# Substitutions in a minibinder against the pathogenicity locus Cdd1 protein

Target, Cdd1 from Bacteroidota: MKTPKLNLTIAEKASLKKAGILINQLKDYAADEICEILQITQHRAKQIAALIEFQAISSIGPKFAQDLVDMGIYALAQLKDKNGADLLNEHELLIGAHTDPCVEDQFRLVVHHANNPGNHKQWWHFTAERKAYRLQHGYPANRPQKKWTELEQYN

Starting binder: VFFFFFFFFFSRRGLRRLLEFLRRDVSEDDLRRVVRELSGNAELSDEDLHAFYQFVQSLRANGYDVTEEDVAGFFHFMDNYGFDDDQ

A model of the two together, with the target as the first chain:
């Protein structure tokens, strides 16, 4: 991972500039320290620390990292007992739409990474596992009807 | 916002030709050439094309054909997860 994309507010960027700290240096600080540096809530600082942590995972980008944060996941430790298919189901209910199927592969990767920190797998190494699982078990009956392609059409 | 769509990379005809090409076991070099030829976006990096090749090879190694949904999902991923316009 190079410089993480954090979607900092104008005020947060101004606080970084005032402190003389580059965005890429935030990875060197704990959430408590980020809170003081940016003059933000502890909750927002935890979110920023999480975005940094998740984007350090190979093949995991800023949008998926934000999806985890939007689900209330702020640390890899929270993923150790999770299931990638269940996380995908939860995510779709939250956004009200089907995602593209490769999003599940990314959930499967981050769960694997949480349990195997030294691994070098990419999310596409989980595609076959996901296809087999979904062929056998399908999706839950309450899956939203709207598709991700329709969401982009409304923008 | 409107151009984060799958069709940003391929026309329907281009996608059909890509899927037919992918039914064969192909080299990475041939895959890169064909994807760039069929794509309207000439800015696909070598890293992106290598990742797509790995994706295709992973599916094939597990006995799966590459489907339209697979290609759409992968290029949706590249458009949304691996790219920063500030580069």
């Amino acid at each position: 991972m190079k410089t993480p994309k954090l979607n900092l507010t104008i005020a947060e960027k101004a606080s970084l500039k005032k402190a003389g700290i580059l965005i890429n240096q935030l990875k060197d600080y704990a959430a408590d320290e980020i809170c003081e540096i940016l003059q933000i809530t502890q909750h927002r600082a935890k979110q920023i620390a999480a975005l940094i942590e998740f984007q350090a995972i190979s093949s995991i980008g800023p949008k998926f990292a934000q999806d985890l944060v939007d689900m209330g996941i702020y640390a890899l430790a929270q993923l150790k007992d999770k299931n990638g298919a269940d996380l995908l189901n939860e995510h779709e209910l939250l956004i009200g739409a089907h995602t593209d199927p490769c999003v599940e592969d990314q959930f499967r990767l981050v769960v694997h990474h949480a349990n195997n920190p030294g691994n070098h797998k990419q999310w596409w190494h989980f595609t076959a596992e996901r296809k087999a699982y979904r062929l056998q078990h399908g999706y839950p009956a309450n899956r939203p009807q709207k598709k991700w392609t329709e969401l982009e059409q409304y923008n | 916002v409107f151009f984060f769509f799958f069709f940003f990379f391929f026309s329907r005809r281009g996608l059909r030709r890509l899927l037919e090409f992918l039914r064969r076991d192909v080299s990475e070099d041939d895959l890169r050439r064909v994807v760039r030829e069929l794509s309207g976006n000439a800015e696909l990096s070598d890293e992106d094309l290598h990742a797509f090749y790995q994706f295709v090879q992973s599916l094939r190694a597990n006995g799966y054909d590459v489907t339209e949904e697979d290609v759409a999902g992968f290029f949706h991923f590249m458009d949304n997860y691996g790219f920063d316009d500030d580069q």

Every structure and outcome here is a computational prediction, unconfirmed by experiment.

## Round 1: H76F

Problem: True or false: H76F weakens binding relative to the parent, the best design so far.

Solution: True, it is predicted to bind less well. In binder helix 5, His76 hydrogen-bonds to target Asp100. Phenylalanine keeps the contact with target Trp148 and adds Tyr154, but cannot form that bond. The binder shifts, and its Ser58 loses a hydrogen bond to the target's Trp124 backbone.

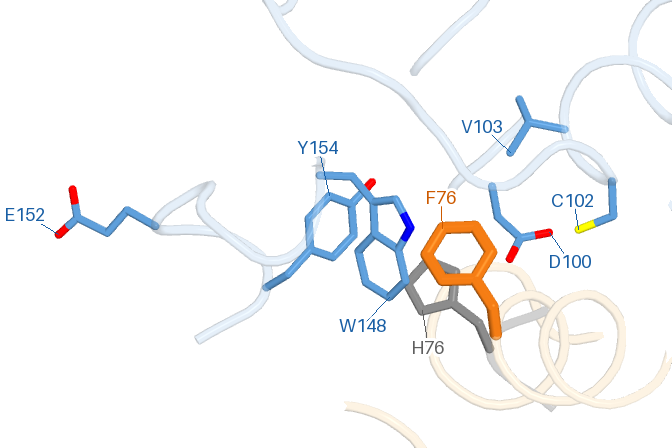
H76F near target Asp100 and Trp148, with the old side chain gray, the new one orange and target residues blue. The close-ups each come from a single predicted structure, whose polar contacts are dashed; the description keeps to bonds found in a majority of the models.

## Round 2: F77N

Problem: Does F77N reduce affinity?

Solution: No, predicted affinity increases. Phe77, in binder helix 5, rests against target Gln106 and Trp123. In a shifted pose, asparagine hydrogen-bonds to target Asp100 and Gln106, suggesting that an amide suits these polar neighbours better. F77N joins the parent.

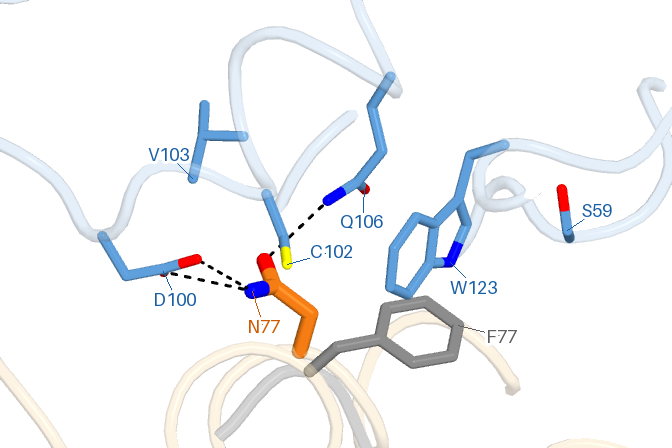
F77N near target Asp100, Gln106 and Trp123.

## Round 3: F4Y

Problem: Is F4Y a good or bad idea for binding?

Solution: Neither; modelled binding holds steady. This helix 1 position loses its contact with target Thr149, which therefore seems dispensable. The parent keeps Phe4.

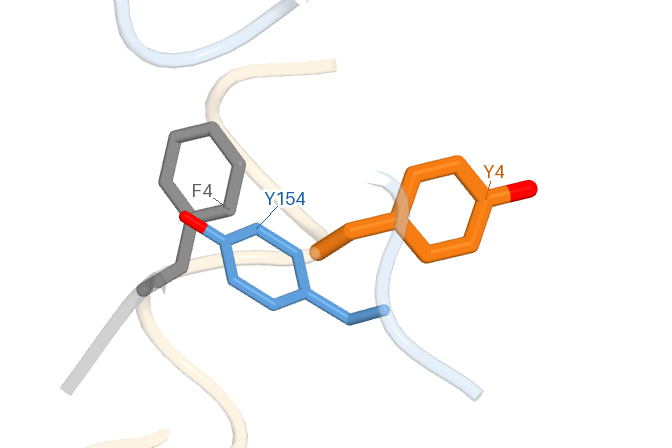
F4Y near target Tyr154, with the old binder overlaid on the new pose.

## Round 4: V1I+F83L

Problem: Does V1I+F83L impair binding?

Solution: No, predicted binding is left intact. Both positions lie in binder loops. Val1 grazes target Tyr154, whereas Ile1 makes a backbone hydrogen bond to target Thr149. Leu83 brushes target Lys2, where Phe83 has no stable partner. Neither substitution is kept.

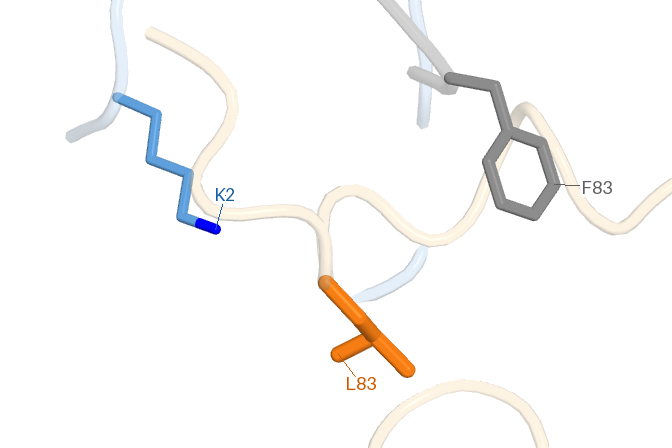
F83L near target Lys2, with the old binder overlaid on the new pose.

## Round 5: F4M+D70E

Problem: True or false: F4M+D70E binds less well than the parent.

Solution: True, by prediction, so the parent stands. Met4 loses target Thr149, as Tyr4 did harmlessly. In binder helix 5, Glu70 retains Asp70's salt bridge to target Lys131. The longer acid may fit less comfortably, but the contacts do not explain the drop.

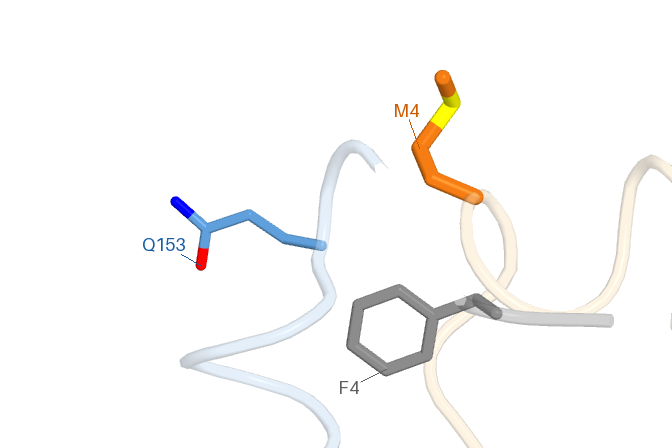
F4M near target Gln153, with the old binder overlaid on the new pose.

## Round 6: L59D+Y81Q

Problem: Does L59D+Y81Q reduce affinity?

Solution: Yes, computed affinity decreases, and the pair is dropped. Leu59 in binder helix 4 lies against target Thr127 and Lys131; aspartate gains a salt bridge to the lysine but loses the threonine. In helix 5, Gln81 gives up tyrosine's contact with target Trp124 and hydrogen-bonds to the target's Ser59 backbone. The new polar bonds may not repay the lost packing.

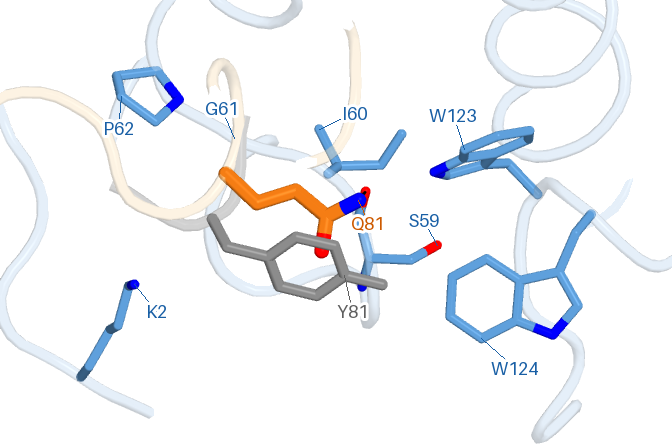
Y81Q near target Ser59 and Trp124.

## Round 7: F2Y+Y81Q

Problem: F2Y+Y81Q: good idea or bad?

Solution: Neither; predicted binding is about the same, and the parent stays. Binder position 2, in helix 1, moves from target Trp148 to Thr149, while Gln81 meets target Gly61 instead of Ser59 and Trp124. Tolerance of Y81Q here points to L59D as the previous round's liability, though neither is tested alone.

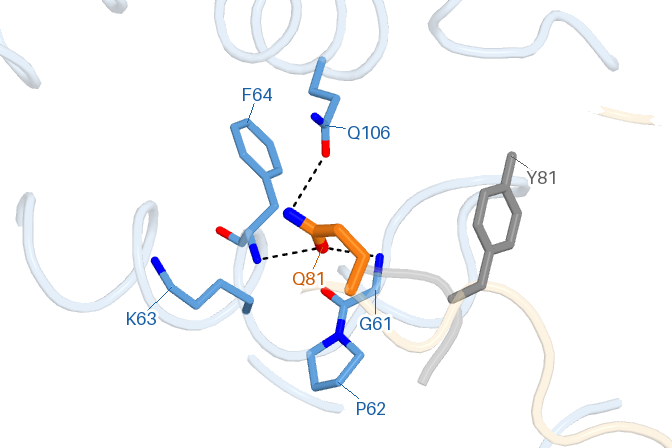
Y81Q near target Gly61, with the old binder overlaid on the new pose.

## Round 8: F55Y+G73V

Problem: Does F55Y+G73V impair binding?

Solution: Yes, modelled binding is impaired. In binder helix 4, Tyr55 keeps phenylalanine's contacts with target Trp123 and Trp124 but loses Cys102. In helix 5, Val73 presses on target Asp100, Pro101 and Cys102, a loop that glycine only skims, and binder Glu69 leaves Pro101. The added hydroxyl or the branched valine could crowd this area. Neither is kept.

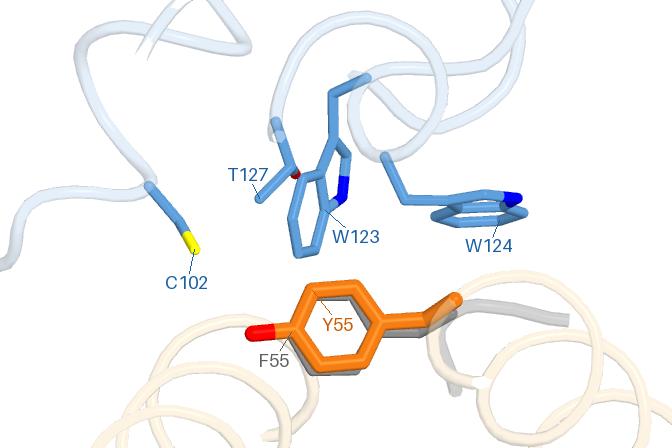
F55Y near target Cys102, Trp123 and Trp124.

## Round 9: A51K

Problem: True or false: with A51K, the binder no longer matches the parent.

Solution: False; it is expected to bind just as well. Like alanine, lysine at this helix 4 position touches target Trp124, probably through its hydrocarbon stem. Binder Tyr81 loses target Ser59 and Trp124 without evident cost. The parent is unchanged.

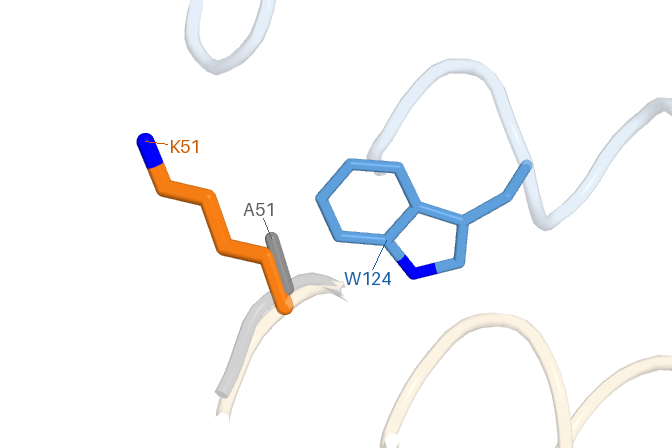
A51K beside target Trp124.

## Round 10: D70F+A72Y

Problem: Does D70F+A72Y reduce affinity?

Solution: Yes, predicted affinity falls sharply, and the pair is discarded. In the parent's helix 5, Asp70 pairs with target Lys131 and Ala72 touches target Trp148. The variant cannot be placed reliably, so its contacts are unknown. Phenylalanine cannot form the salt bridge, and tyrosine may be too bulky.

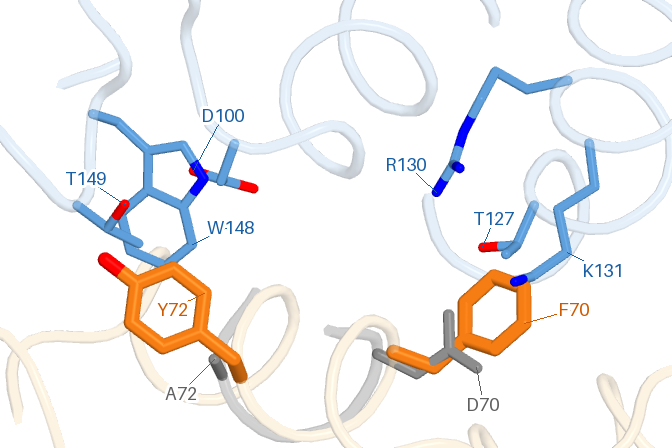
D70F+A72Y overlaid on the parent's pose, near target Lys131 and Trp148.

## Round 11: Y64H

Problem: Is Y64H a good or bad idea?

Solution: A bad idea by prediction; binding drops. Either ring in this binder loop lies against target Ala128 and Lys131, so the contacts leave the loss unexplained. The smaller, more polar histidine may cover them less effectively. Tyr64 stays.

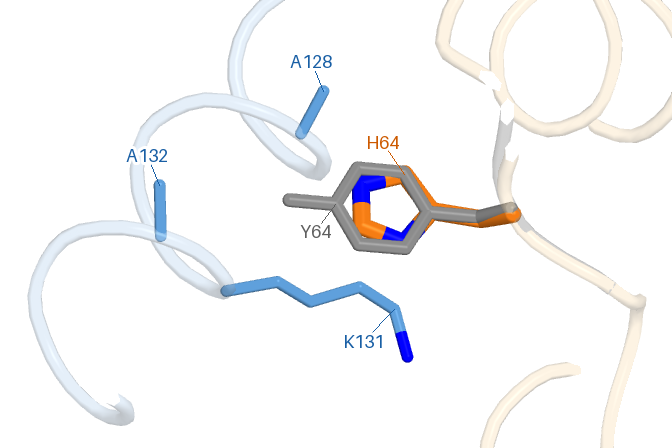
Y64H near target Ala128, Lys131 and Ala132.

## Round 12: V1M

Problem: Does V1M impair binding?

Solution: No, computed binding is preserved. The binder's first residue loses its faint contact with target Tyr154 and finds no lasting replacement, suggesting that this tip contributes little. Val1 stays.

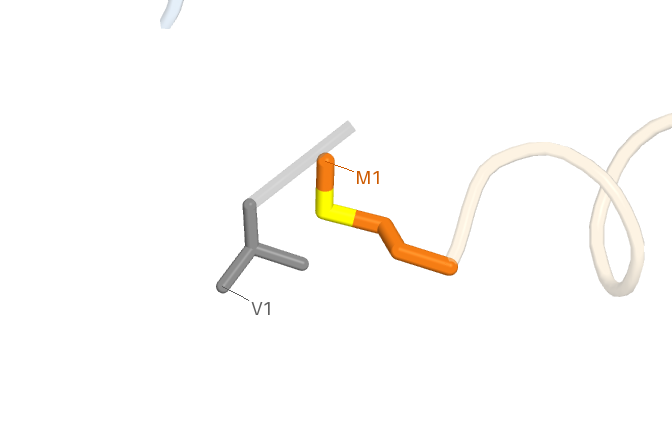
V1M with the old binder overlaid on the new pose and no target residue close enough to draw.

## Round 13: A51V+G73A

Problem: True or false: A51V+G73A binds less well than the parent.

Solution: False; it is predicted to bind better. Binder Val51 offers target Trp124 a larger nonpolar surface than alanine does. Binder Ala73 settles against target Pro101 and Trp148, where glycine only skims Asp100 and Cys102. Nearby, binder Asn77 gains a backbone hydrogen bond to target Asp100 and contact with Cys102, although binder Glu69 and Tyr81 lose some packing. Modest extra bulk may improve the fit, but neither substitution can be credited alone. Both join the parent.

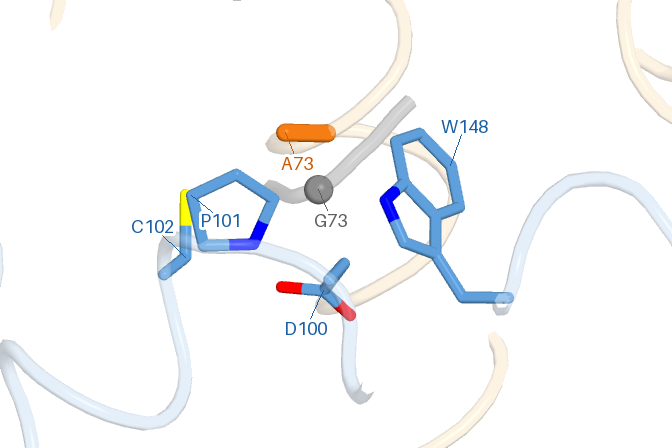
G73A near target Asp100, Pro101, Cys102 and Trp148.

## Round 14: F2I

Problem: Does F2I reduce affinity?

Solution: No, predicted affinity seems steady. Binder Phe2 grazes target Thr149, while isoleucine rests against both Thr149 and Trp148. Helix 1 contacts again appear to matter little, and the parent stands.

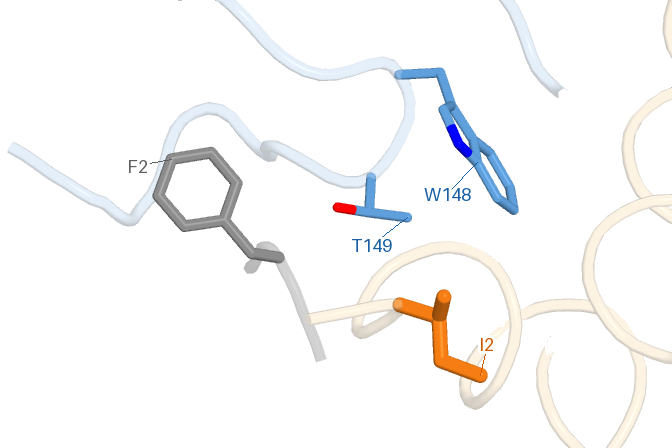
F2I near target Trp148 and Thr149, with the old binder overlaid on the new pose.

## Round 15: D70G

Problem: D70G: good idea or bad?

Solution: Bad; predicted binding drops steeply, and no reliable placement emerges. Glycine removes the acid that pairs with target Lys131 and may also loosen binder helix 5. This lone substitution suggests that losing Asp70 could account for round 10 too. Asp70 stays.

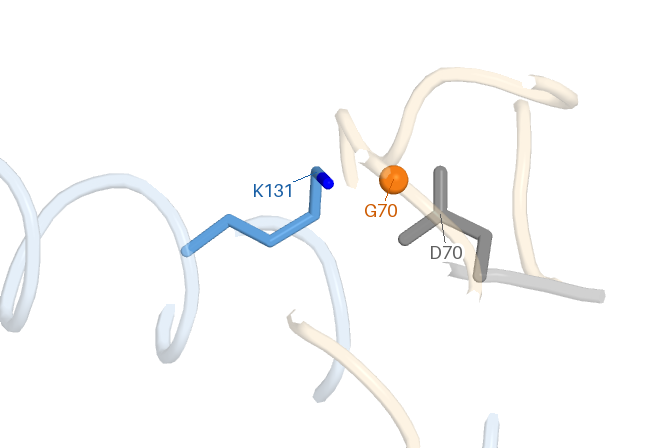
D70G overlaid on the parent's pose, near target Lys131.

## Round 16: D65P+Y81E

Problem: Does D65P+Y81E impair binding?

Solution: No, modelled binding is left intact. Binder loop position 65 has no stable target partner either way. Binder Tyr81 contacts target Lys63, Phe64 and Val103 and hydrogen-bonds to Asp67; glutamate instead touches Gly61 and Lys63 and bonds to the backbone of Lys63 and Phe64. Binder Asn77 loses its bonds to target Asp100, so gains and losses may cancel. The pair is not kept.

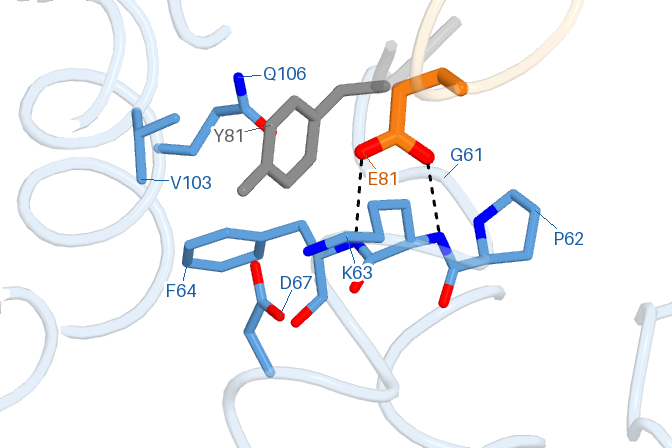
Y81E near target Gly61, Lys63, Phe64 and Asp67.

## A51V+G73A+F77N

The best design carries these three substitutions. It is predicted to bind far better than the start, with a confidently modelled interface.

Final binder: VFFFFFFFFFSRRGLRRLLEFLRRDVSEDDLRRVVRELSGNAELSDEDLHVFYQFVQSLRANGYDVTEEDVAAFFHNMDNYGFDDDQ

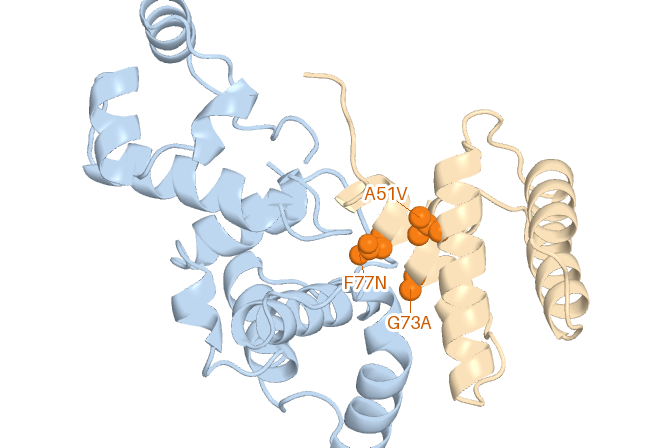
The final complex, with the target pale blue, the binder pale orange and the A51V, G73A and F77N side chains as orange spheres.

## What this target wants

The predictions favor precise polar partners along binder helix 5: aspartate at 70 for target Lys131, histidine at 76 for target Asp100, and asparagine at 77 for target Asp100 and Gln106.

They also favor nonpolar cover for target Trp123 and Trp124, supplied by binder Val51, Phe55 and Phe74. Binder Leu59 and Tyr64 lie around target Lys131, and a small alanine at 73 fits against target Pro101. Binder positions 1, 2, 4 and 81 appear more tolerant.

Above all, the predictions argue against removing binder Asp70. They also disfavor phenylalanine at 76 or 77 and histidine at 64. Aspartate at 59, glutamate at 70, tyrosine at 55 or 72 and valine at 73 are suspect, though each is tested only in a pair.